User: Which surface of the plasmid stabilization system protein does this antibody Fv cover?

Target: MDERPFWFHPDASAEVLVAHDRYGEVTFKLAERFQDELERSRQTITRGPQVWPEYLYGTQRYLLKGFPYFIVYRAVPDRIEIIAVAHERQRPGYWADRTVS

Starting antibody: VH: QVQLVQSGGGVVQPRRSLRLSCAASGFPFLVIDMHWVRQAPGKGLEWVAVISQDGVDKYYADSVKGRFTVSRDNSKNTLYLQMNSLRAEDTSVYYCARELVVPGLSPKSRNAFDTWGQGTLVTVSS VL: QPVLTQPPSASGSPGQRVTISCSGSSSNIGSRGVNWYQQLPGTAPKLLIYSNNKRLSGVPDRFSGSKSGTSASLAISGLQSEDEAVYYCAAGDSSRPGSVVFGGGTKLTVL

Predicted structure:
Amino acid sequence: MDERPFWFHPDASAEVLVAHDRYGEVTFKLAERFQDELERSRQTITRGPQVWPEYLYGTQRYLLKGFPYFIVYRAVPDRIEIIAVAHERQRPGYWADRTVS
Amino acid sequence: QVQLVQSGGGVVQPRRSLRLSCAASGFPFLVIDMHWVRQAPGKGLEWVAVISQDGVDKYYADSVKGRFTVSRDNSKNTLYLQMNSLRAEDTSVYYCARELVVPGLSPKSRNAFDTWGQGTLVTVSS
Amino acid sequence: QPVLTQPPSASGSPGQRVTISCSGSSSNIGSRGVNWYQQLPGTAPKLLIYSNNKRLSGVPDRFSGSKSGTSASLAISGLQSEDEAVYYCAAGDSSRPGSVVFGGGTKLTVL
Repeated sequence: MDERPFWFHPDASAEVLVAHDRYGEVTFKLAERFQDELERSRQTITRGPQVWPEYLYGTQRYLLKGFPYFIVYRAVPDRIEIIAVAHERQRPGYWADRTVS
Repeated sequence: QVQLVQSGGGVVQPRRSLRLSCAASGFPFLVIDMHWVRQAPGKGLEWVAVISQDGVDKYYADSVKGRFTVSRDNSKNTLYLQMNSLRAEDTSVYYCARELVVPGLSPKSRNAFDTWGQGTLVTVSS
Repeated sequence: QPVLTQPPSASGSPGQRVTISCSGSSSNIGSRGVNWYQQLPGTAPKLLIYSNNKRLSGVPDRFSGSKSGTSASLAISGLQSEDEAVYYCAAGDSSRPGSVVFGGGTKLTVL
């Protein structure tokens, strides 16, 4: 099993906080559901990172259920990097600079 | 509302153990590195430990290394500090703290703490 | 004992400007962003300034920070009685991953 540690890019963490707070302005329960779906998705990716669709700049993507967001990630030898938590209406690849280390 | 609620403190004898808990709410716990900071009575702040988002990377102050273990359970949104082989000099108020995350923050400017728990007193005395 | 050096005390009268210095080294202040905390008696610290000079949301603009070389400064203009507190500087340390070093704290008295 692929049990590599994961890491959210700081700008991806910021995107998560922004999205969470926006859903919280609707209801506390909706923000909680977003957080739960994010954790479920992270666990699913960690268990089998290779199986999800290829995306831009050597990344893969994973759609969140019930939210207009997807996770952009890259599996590197020592970790799984979460590059972006992107709203589906954002410009494809706006996060490309995050893939340069 | 962003909140860190601590529990688990108390009075213990030297060489005994204690576990502190810090329950997070109001933010996505899994995307944030978490820290412990302590303050001895009448003294300043001393950083104790950090744990990465996924719980894999852990770093400690030299004063506690080998005796304290930080851990987290992301399914429970809870941070822990296991304190073993306690000494009188470990007597402090212990704070949990979340790392600040803002868009575009330089990696060199990480490790600011924008939310702190209320503090938990640990007294080590015989 | 504290890695960063601050004066143990500072004072000012209402309406005045006071500055609190913080001195470190190349591995901390010289290479990492400086943060400033306010601690009122019996409470947890509160972040005021991060990344040398950026105010956290909700912090009055009379608080400002600056950094030069291995030294940093917190300035409080228009001093008010509620500013009476202990102020700590902090920074990461490039030689120790994830670590944070603090100053010894400066007790500000409003006269």

Expert: It covers a strand near the target's N terminus, the helix that follows, and part of a second helix, using the three heavy-chain binding loops. All structures and binding effects here are computed estimates, with no experimental test behind them.

Numbering is sequential along each chain. Antibody residues are labelled heavy or light, and all others belong to the target. Each variant is compared with the baseline, the best design so far.

User: Heavy Asp54 rests against Pro5 and Phe6. Is swapping heavy aspartate 54 to histidine predicted to give a better binder?

Expert: No, it is predicted comparable, so the baseline stays. The histidine ring keeps those neighbours and also reaches Trp7, with no evident benefit.

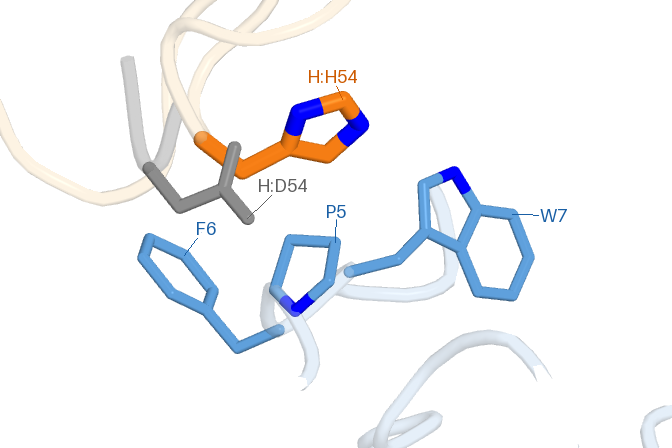
Heavy aspartate 54 to histidine near Pro5, Phe6 and Trp7, with the old side chain gray, the new one orange and target residues blue. Here and below, any dashes link polar atoms that lie close in one sampled model; the description keeps to bonds found in a majority of the models.

User: Heavy Gln53 touches Phe8 and hydrogen-bonds to its backbone. Would heavy glutamine 53 to valine compromise the hold?

Expert: Unlikely; the predicted hold stays about the same, and glutamine remains. Valine gives up the hydrogen bond and leans on Phe6, a nonpolar contact that may offset the loss.

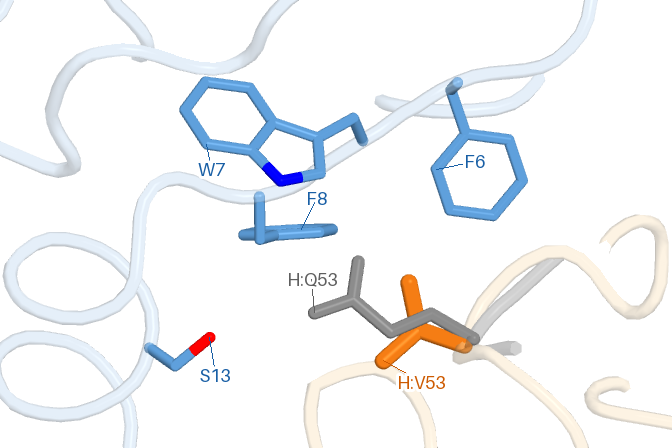
Heavy glutamine 53 to valine, with target Phe6, Trp7 and Phe8.

User: Heavy Pro28, in the first loop, meets Val16, Leu17, His20 and Gln35. How should heavy proline 28 to isoleucine rank?

Expert: Above the baseline in predicted binding, so it is carried forward. Isoleucine trades Leu17 for Phe34, while heavy Val56 loses touch with Pro5. The branched hydrophobic side chain probably reaches further between the two helices.

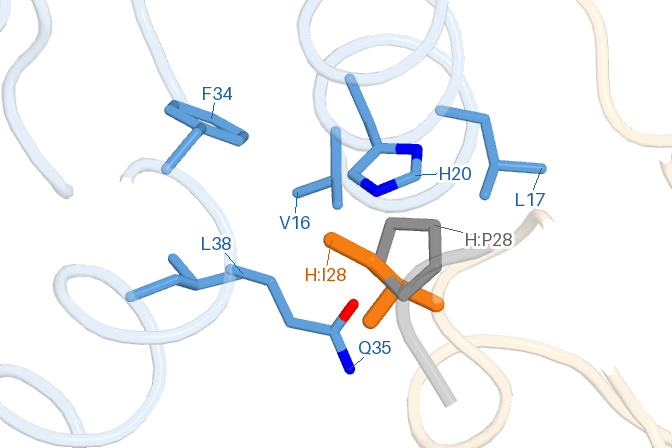
Heavy proline 28 to isoleucine among target Val16, His20, Phe34 and Gln35.

User: In the third loop, heavy Val101 lies against Ser13, Ala14 and Leu17. Is heavy valine 101 to alanine expected to bind better?

Expert: Yes, it is predicted better and becomes the baseline. Alanine touches only Ala14, and Leu17 now meets heavy Phe27 instead of heavy Ile32. A smaller residue may let the loops settle more comfortably against the helix.

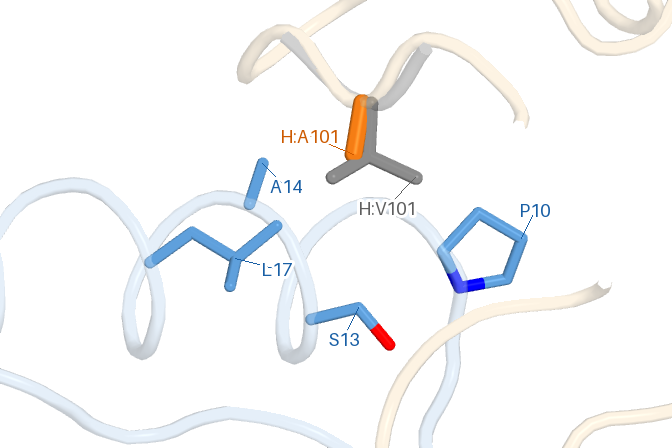
Heavy valine 101 to alanine beside target Ser13, Ala14 and Leu17.

User: Heavy Leu30 contacts Phe8. Would heavy leucine 30 to serine loosen the grip?

Expert: Probably not; modelled binding is similar, and leucine stays. Serine makes no lasting target contact, but heavy Ile32 regains Leu17. Either that compensates, or leucine contributes little to begin with.

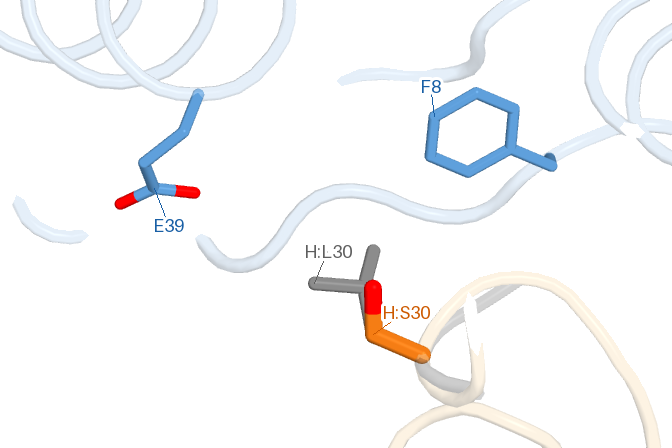
Heavy leucine 30 to serine, with target Phe8 and Glu39.

User: Heavy Val102 only grazes Asp11 and Ala14. Where does heavy valine 102 to aspartate rank?

Expert: Below the baseline in the predictions, so it is dropped. Aspartate grazes the same residues, so contacts alone don't explain the decline. Its negative charge may be unwelcome near Asp11.

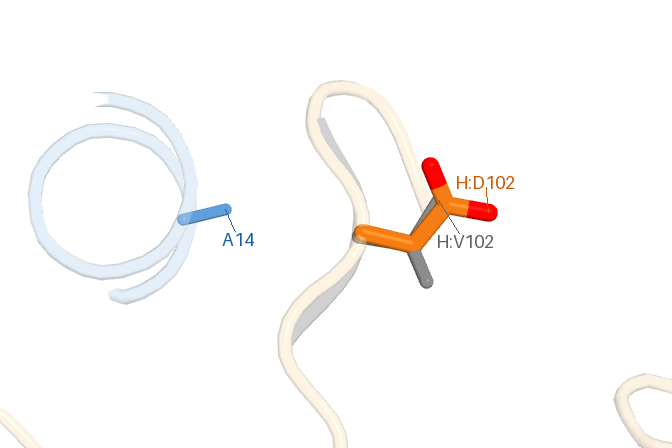
Heavy valine 102 to aspartate near target Ala14.

User: Heavy Gln53 now touches Trp7 as well as Phe8, still bonding to the Phe8 backbone. Is heavy glutamine 53 to asparagine predicted to improve binding?

Expert: Yes, it is predicted better, and the swap is kept. Asparagine retains the Phe8 contact and hydrogen bond but leaves Trp7. Nearby, heavy Asp54 gains Trp7 and a salt bridge to Arg79, and heavy Val56 returns to Pro5. The shorter amide plausibly draws this second loop closer to the target.

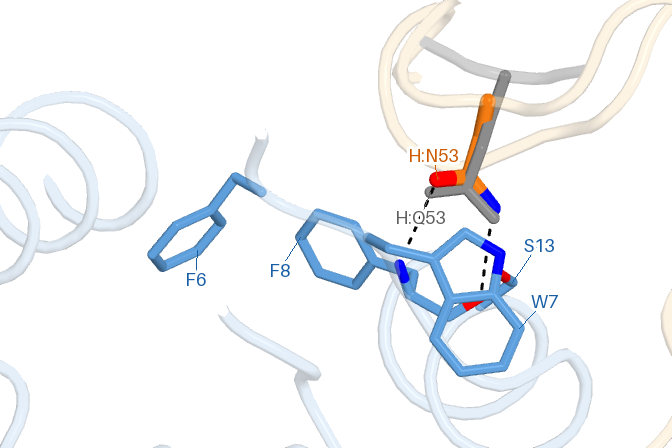
Heavy glutamine 53 to asparagine alongside target Phe6, Trp7 and Phe8.

User: Light Lys54 has no persistent contact with the target. Would light lysine 54 to asparagine weaken the hold?

Expert: Unlikely; the computed hold is much the same, and the baseline stands. Asparagine doesn't engage the target either, which probably explains why removing the charge matters so little.

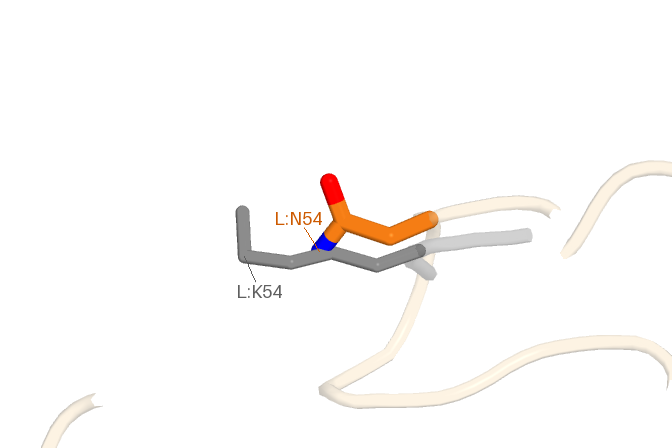
Light lysine 54 to asparagine, with no target residue close enough to draw.

User: Heavy Asp54 now sits against Pro5 and Trp7 and pairs with Arg79. How does heavy aspartate 54 to isoleucine compare?

Expert: Its predicted binding falls far below the baseline, so aspartate stays. Isoleucine touches only Phe6, and heavy Asp57 also loses its own salt bridge to Arg79. A hydrophobic residue here appears to disrupt the whole charged cluster.

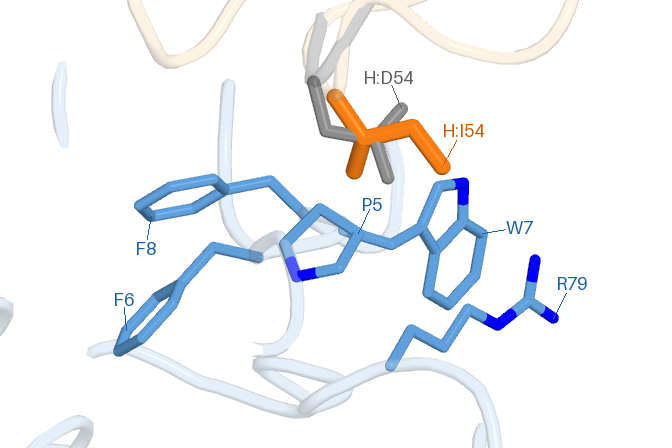
Heavy aspartate 54 to isoleucine, with target Pro5, Phe6, Trp7 and Arg79.

User: Heavy Arg110 leans on Pro10. Is the heavy arginine 110 to threonine variant a better binder?

Expert: No, it is predicted worse and is set aside. Threonine has no stable contact with the target, probably because it is too short. Arginine's positive charge may also suit nearby Asp11.

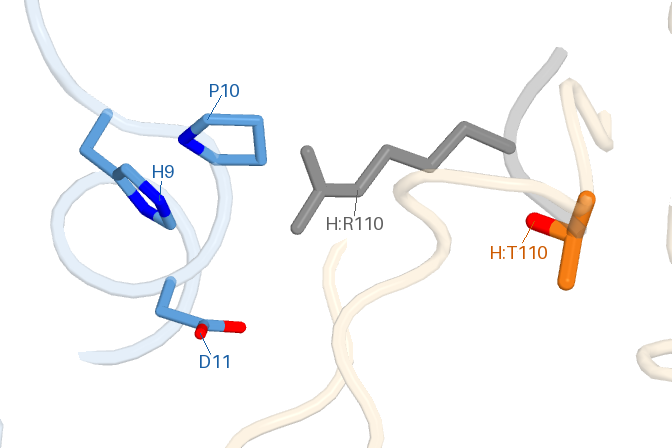
Heavy arginine 110 to threonine near target His9, Pro10 and Asp11.

User: Would heavy aspartate 54 to asparagine compromise the hold, given that aspartate's contacts with Pro5, Trp7 and Arg79?

Expert: Yes, likely; predicted binding weakens, and the swap is not kept. Asparagine touches Phe6 and hydrogen-bonds to its backbone, but neither it nor heavy Asp57 forms a salt bridge with Arg79. Since asparagine is nearly aspartate's shape, the missing charge is the likely cause.

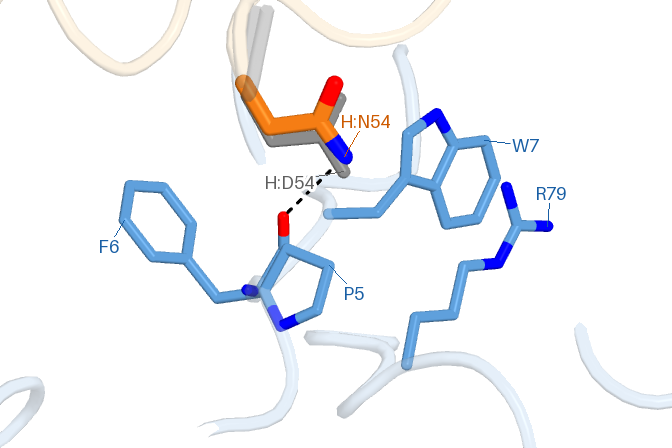
Heavy aspartate 54 to asparagine beside target Phe6, Trp7 and Arg79.

User: Starting from those same aspartate contacts, how should heavy aspartate 54 to methionine rank?

Expert: Far below the baseline in modelled binding, so it is discarded. Methionine moves to Phe6, Phe8 and Arg42, which apparently cannot make up for losing Pro5, Trp7 and the Arg79 pairing. The tolerated histidine swap fits this reading, because in that earlier baseline heavy Asp54 has no salt bridge to lose.

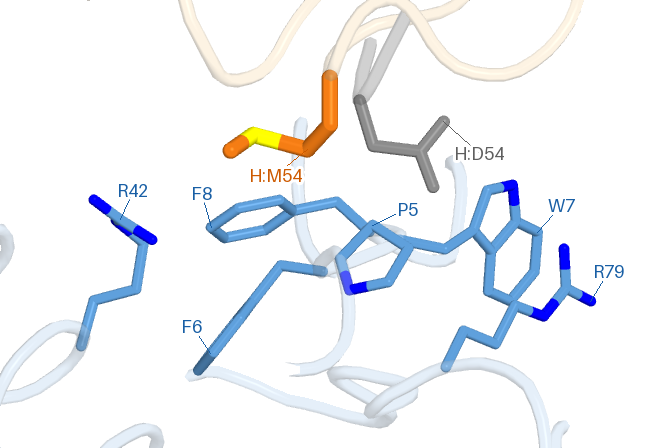
Heavy aspartate 54 to methionine among target Phe6, Phe8, Arg42 and Arg79.

User: Heavy Ile28 nestles among Val16, His20, Phe34 and Gln35. Is heavy isoleucine 28 to valine predicted to do better?

Expert: No, it is predicted comparable, and isoleucine remains. Valine loses Phe34, while heavy Ile32 picks up Leu17 and heavy Val56 meets Arg79. Those gains may compensate, or reaching Phe34 may matter less than having a branched hydrophobic residue in place of proline.

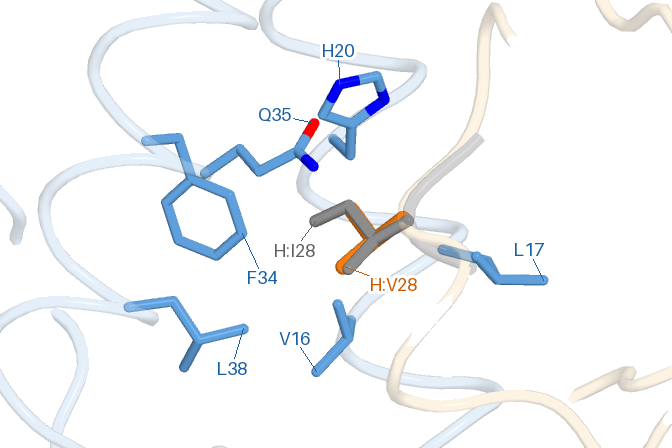
Heavy isoleucine 28 to valine, with target Val16, His20, Phe34 and Gln35.

User: Heavy Ile32 just brushes Ser13 and Leu17. Would heavy isoleucine 32 to phenylalanine harm binding?

Expert: Yes, binding is predicted to be far worse, so the baseline is unchanged. Phenylalanine presses against Leu17, and heavy Val31 loses its contact there. That exchange hardly explains so large a decline, though the rigid ring may crowd the loop.

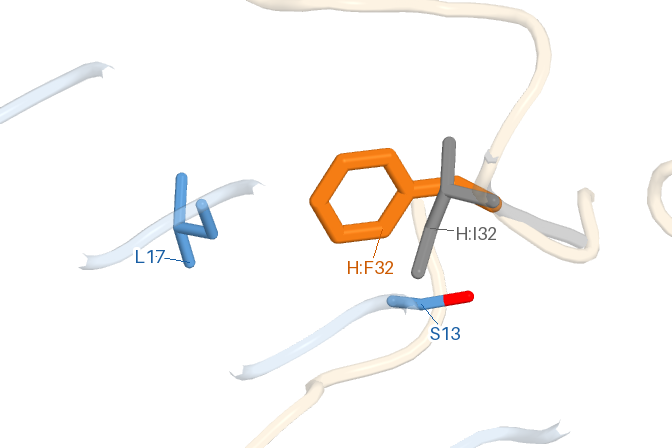
Heavy isoleucine 32 to phenylalanine beside target Ser13 and Leu17.

User: Heavy Leu30 still touches only Phe8. Where does heavy leucine 30 to tryptophan rank?

Expert: Above the baseline in predicted binding, and it is adopted. Tryptophan keeps Phe8 and extends to Leu38, Glu39 and Arg42. Heavy Ile32 gains Leu17, while heavy Val31 stops nestling against Ser13 but keeps its backbone hydrogen bond there. The broad indole probably helps by spanning the strand and second helix, which neither leucine nor serine does.

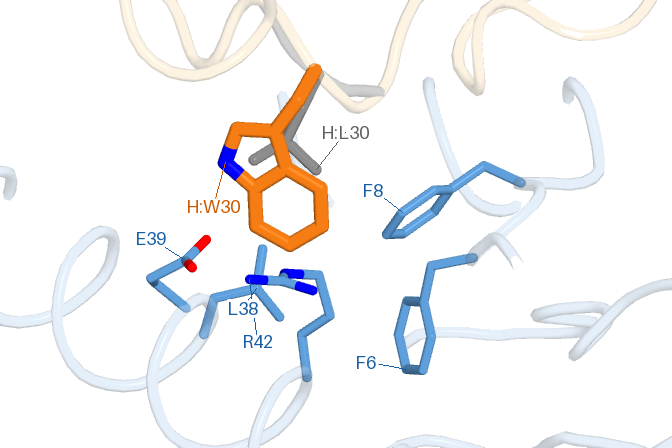
Heavy leucine 30 to tryptophan among target Phe8, Leu38, Glu39 and Arg42.

User: Which design comes out best overall?

Expert: The one combining four heavy-chain swaps: proline 28 to isoleucine, leucine 30 to tryptophan, glutamine 53 to asparagine and valine 101 to alanine. It is predicted to bind far better than the starting antibody, and its interface is modelled with confidence.

Final antibody: VH: QVQLVQSGGGVVQPRRSLRLSCAASGFIFWVIDMHWVRQAPGKGLEWVAVISNDGVDKYYADSVKGRFTVSRDNSKNTLYLQMNSLRAEDTSVYYCARELAVPGLSPKSRNAFDTWGQGTLVTVSS VL: QPVLTQPPSASGSPGQRVTISCSGSSSNIGSRGVNWYQQLPGTAPKLLIYSNNKRLSGVPDRFSGSKSGTSASLAISGLQSEDEAVYYCAAGDSSRPGSVVFGGGTKLTVL

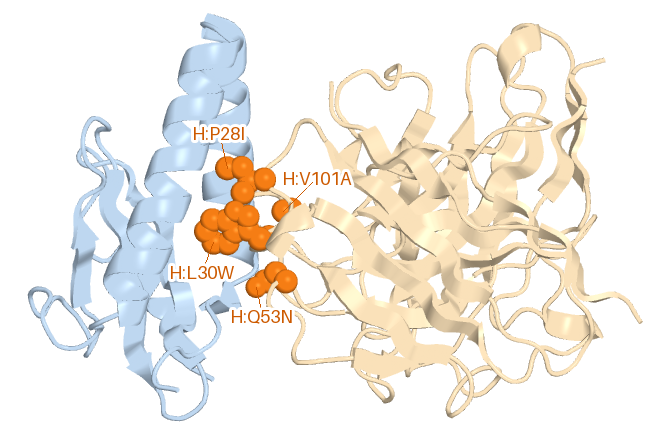
The whole final complex, with the target pale blue, the antibody pale orange and side chains that differ from the start as orange spheres.

User: What does this target want from a binder?

Expert: Across the helices, the predictions favor hydrophobic side chains sized to their sites: isoleucine or valine at heavy 28, a broad tryptophan at heavy 30, and a small alanine at heavy 101 facing Ala14. Heavy Phe27, Val31 and Ile32 together cover the target's Leu17.

Elsewhere they favor polar partners. Heavy Asn53 offers a short amide to the Phe8 backbone, and heavy Asp54 and Asp57 offer negative charges to the target's Arg79. Heavy Arg110 reaches Pro10 and pairs with Asp11, which also hydrogen-bonds to the backbone of heavy Gly104.

The predictions argue against removing the charge at heavy 54 once it pairs with Arg79, putting an acid at heavy 102, placing a bulky ring at heavy 32, or trading heavy Arg110 for a short, neutral residue.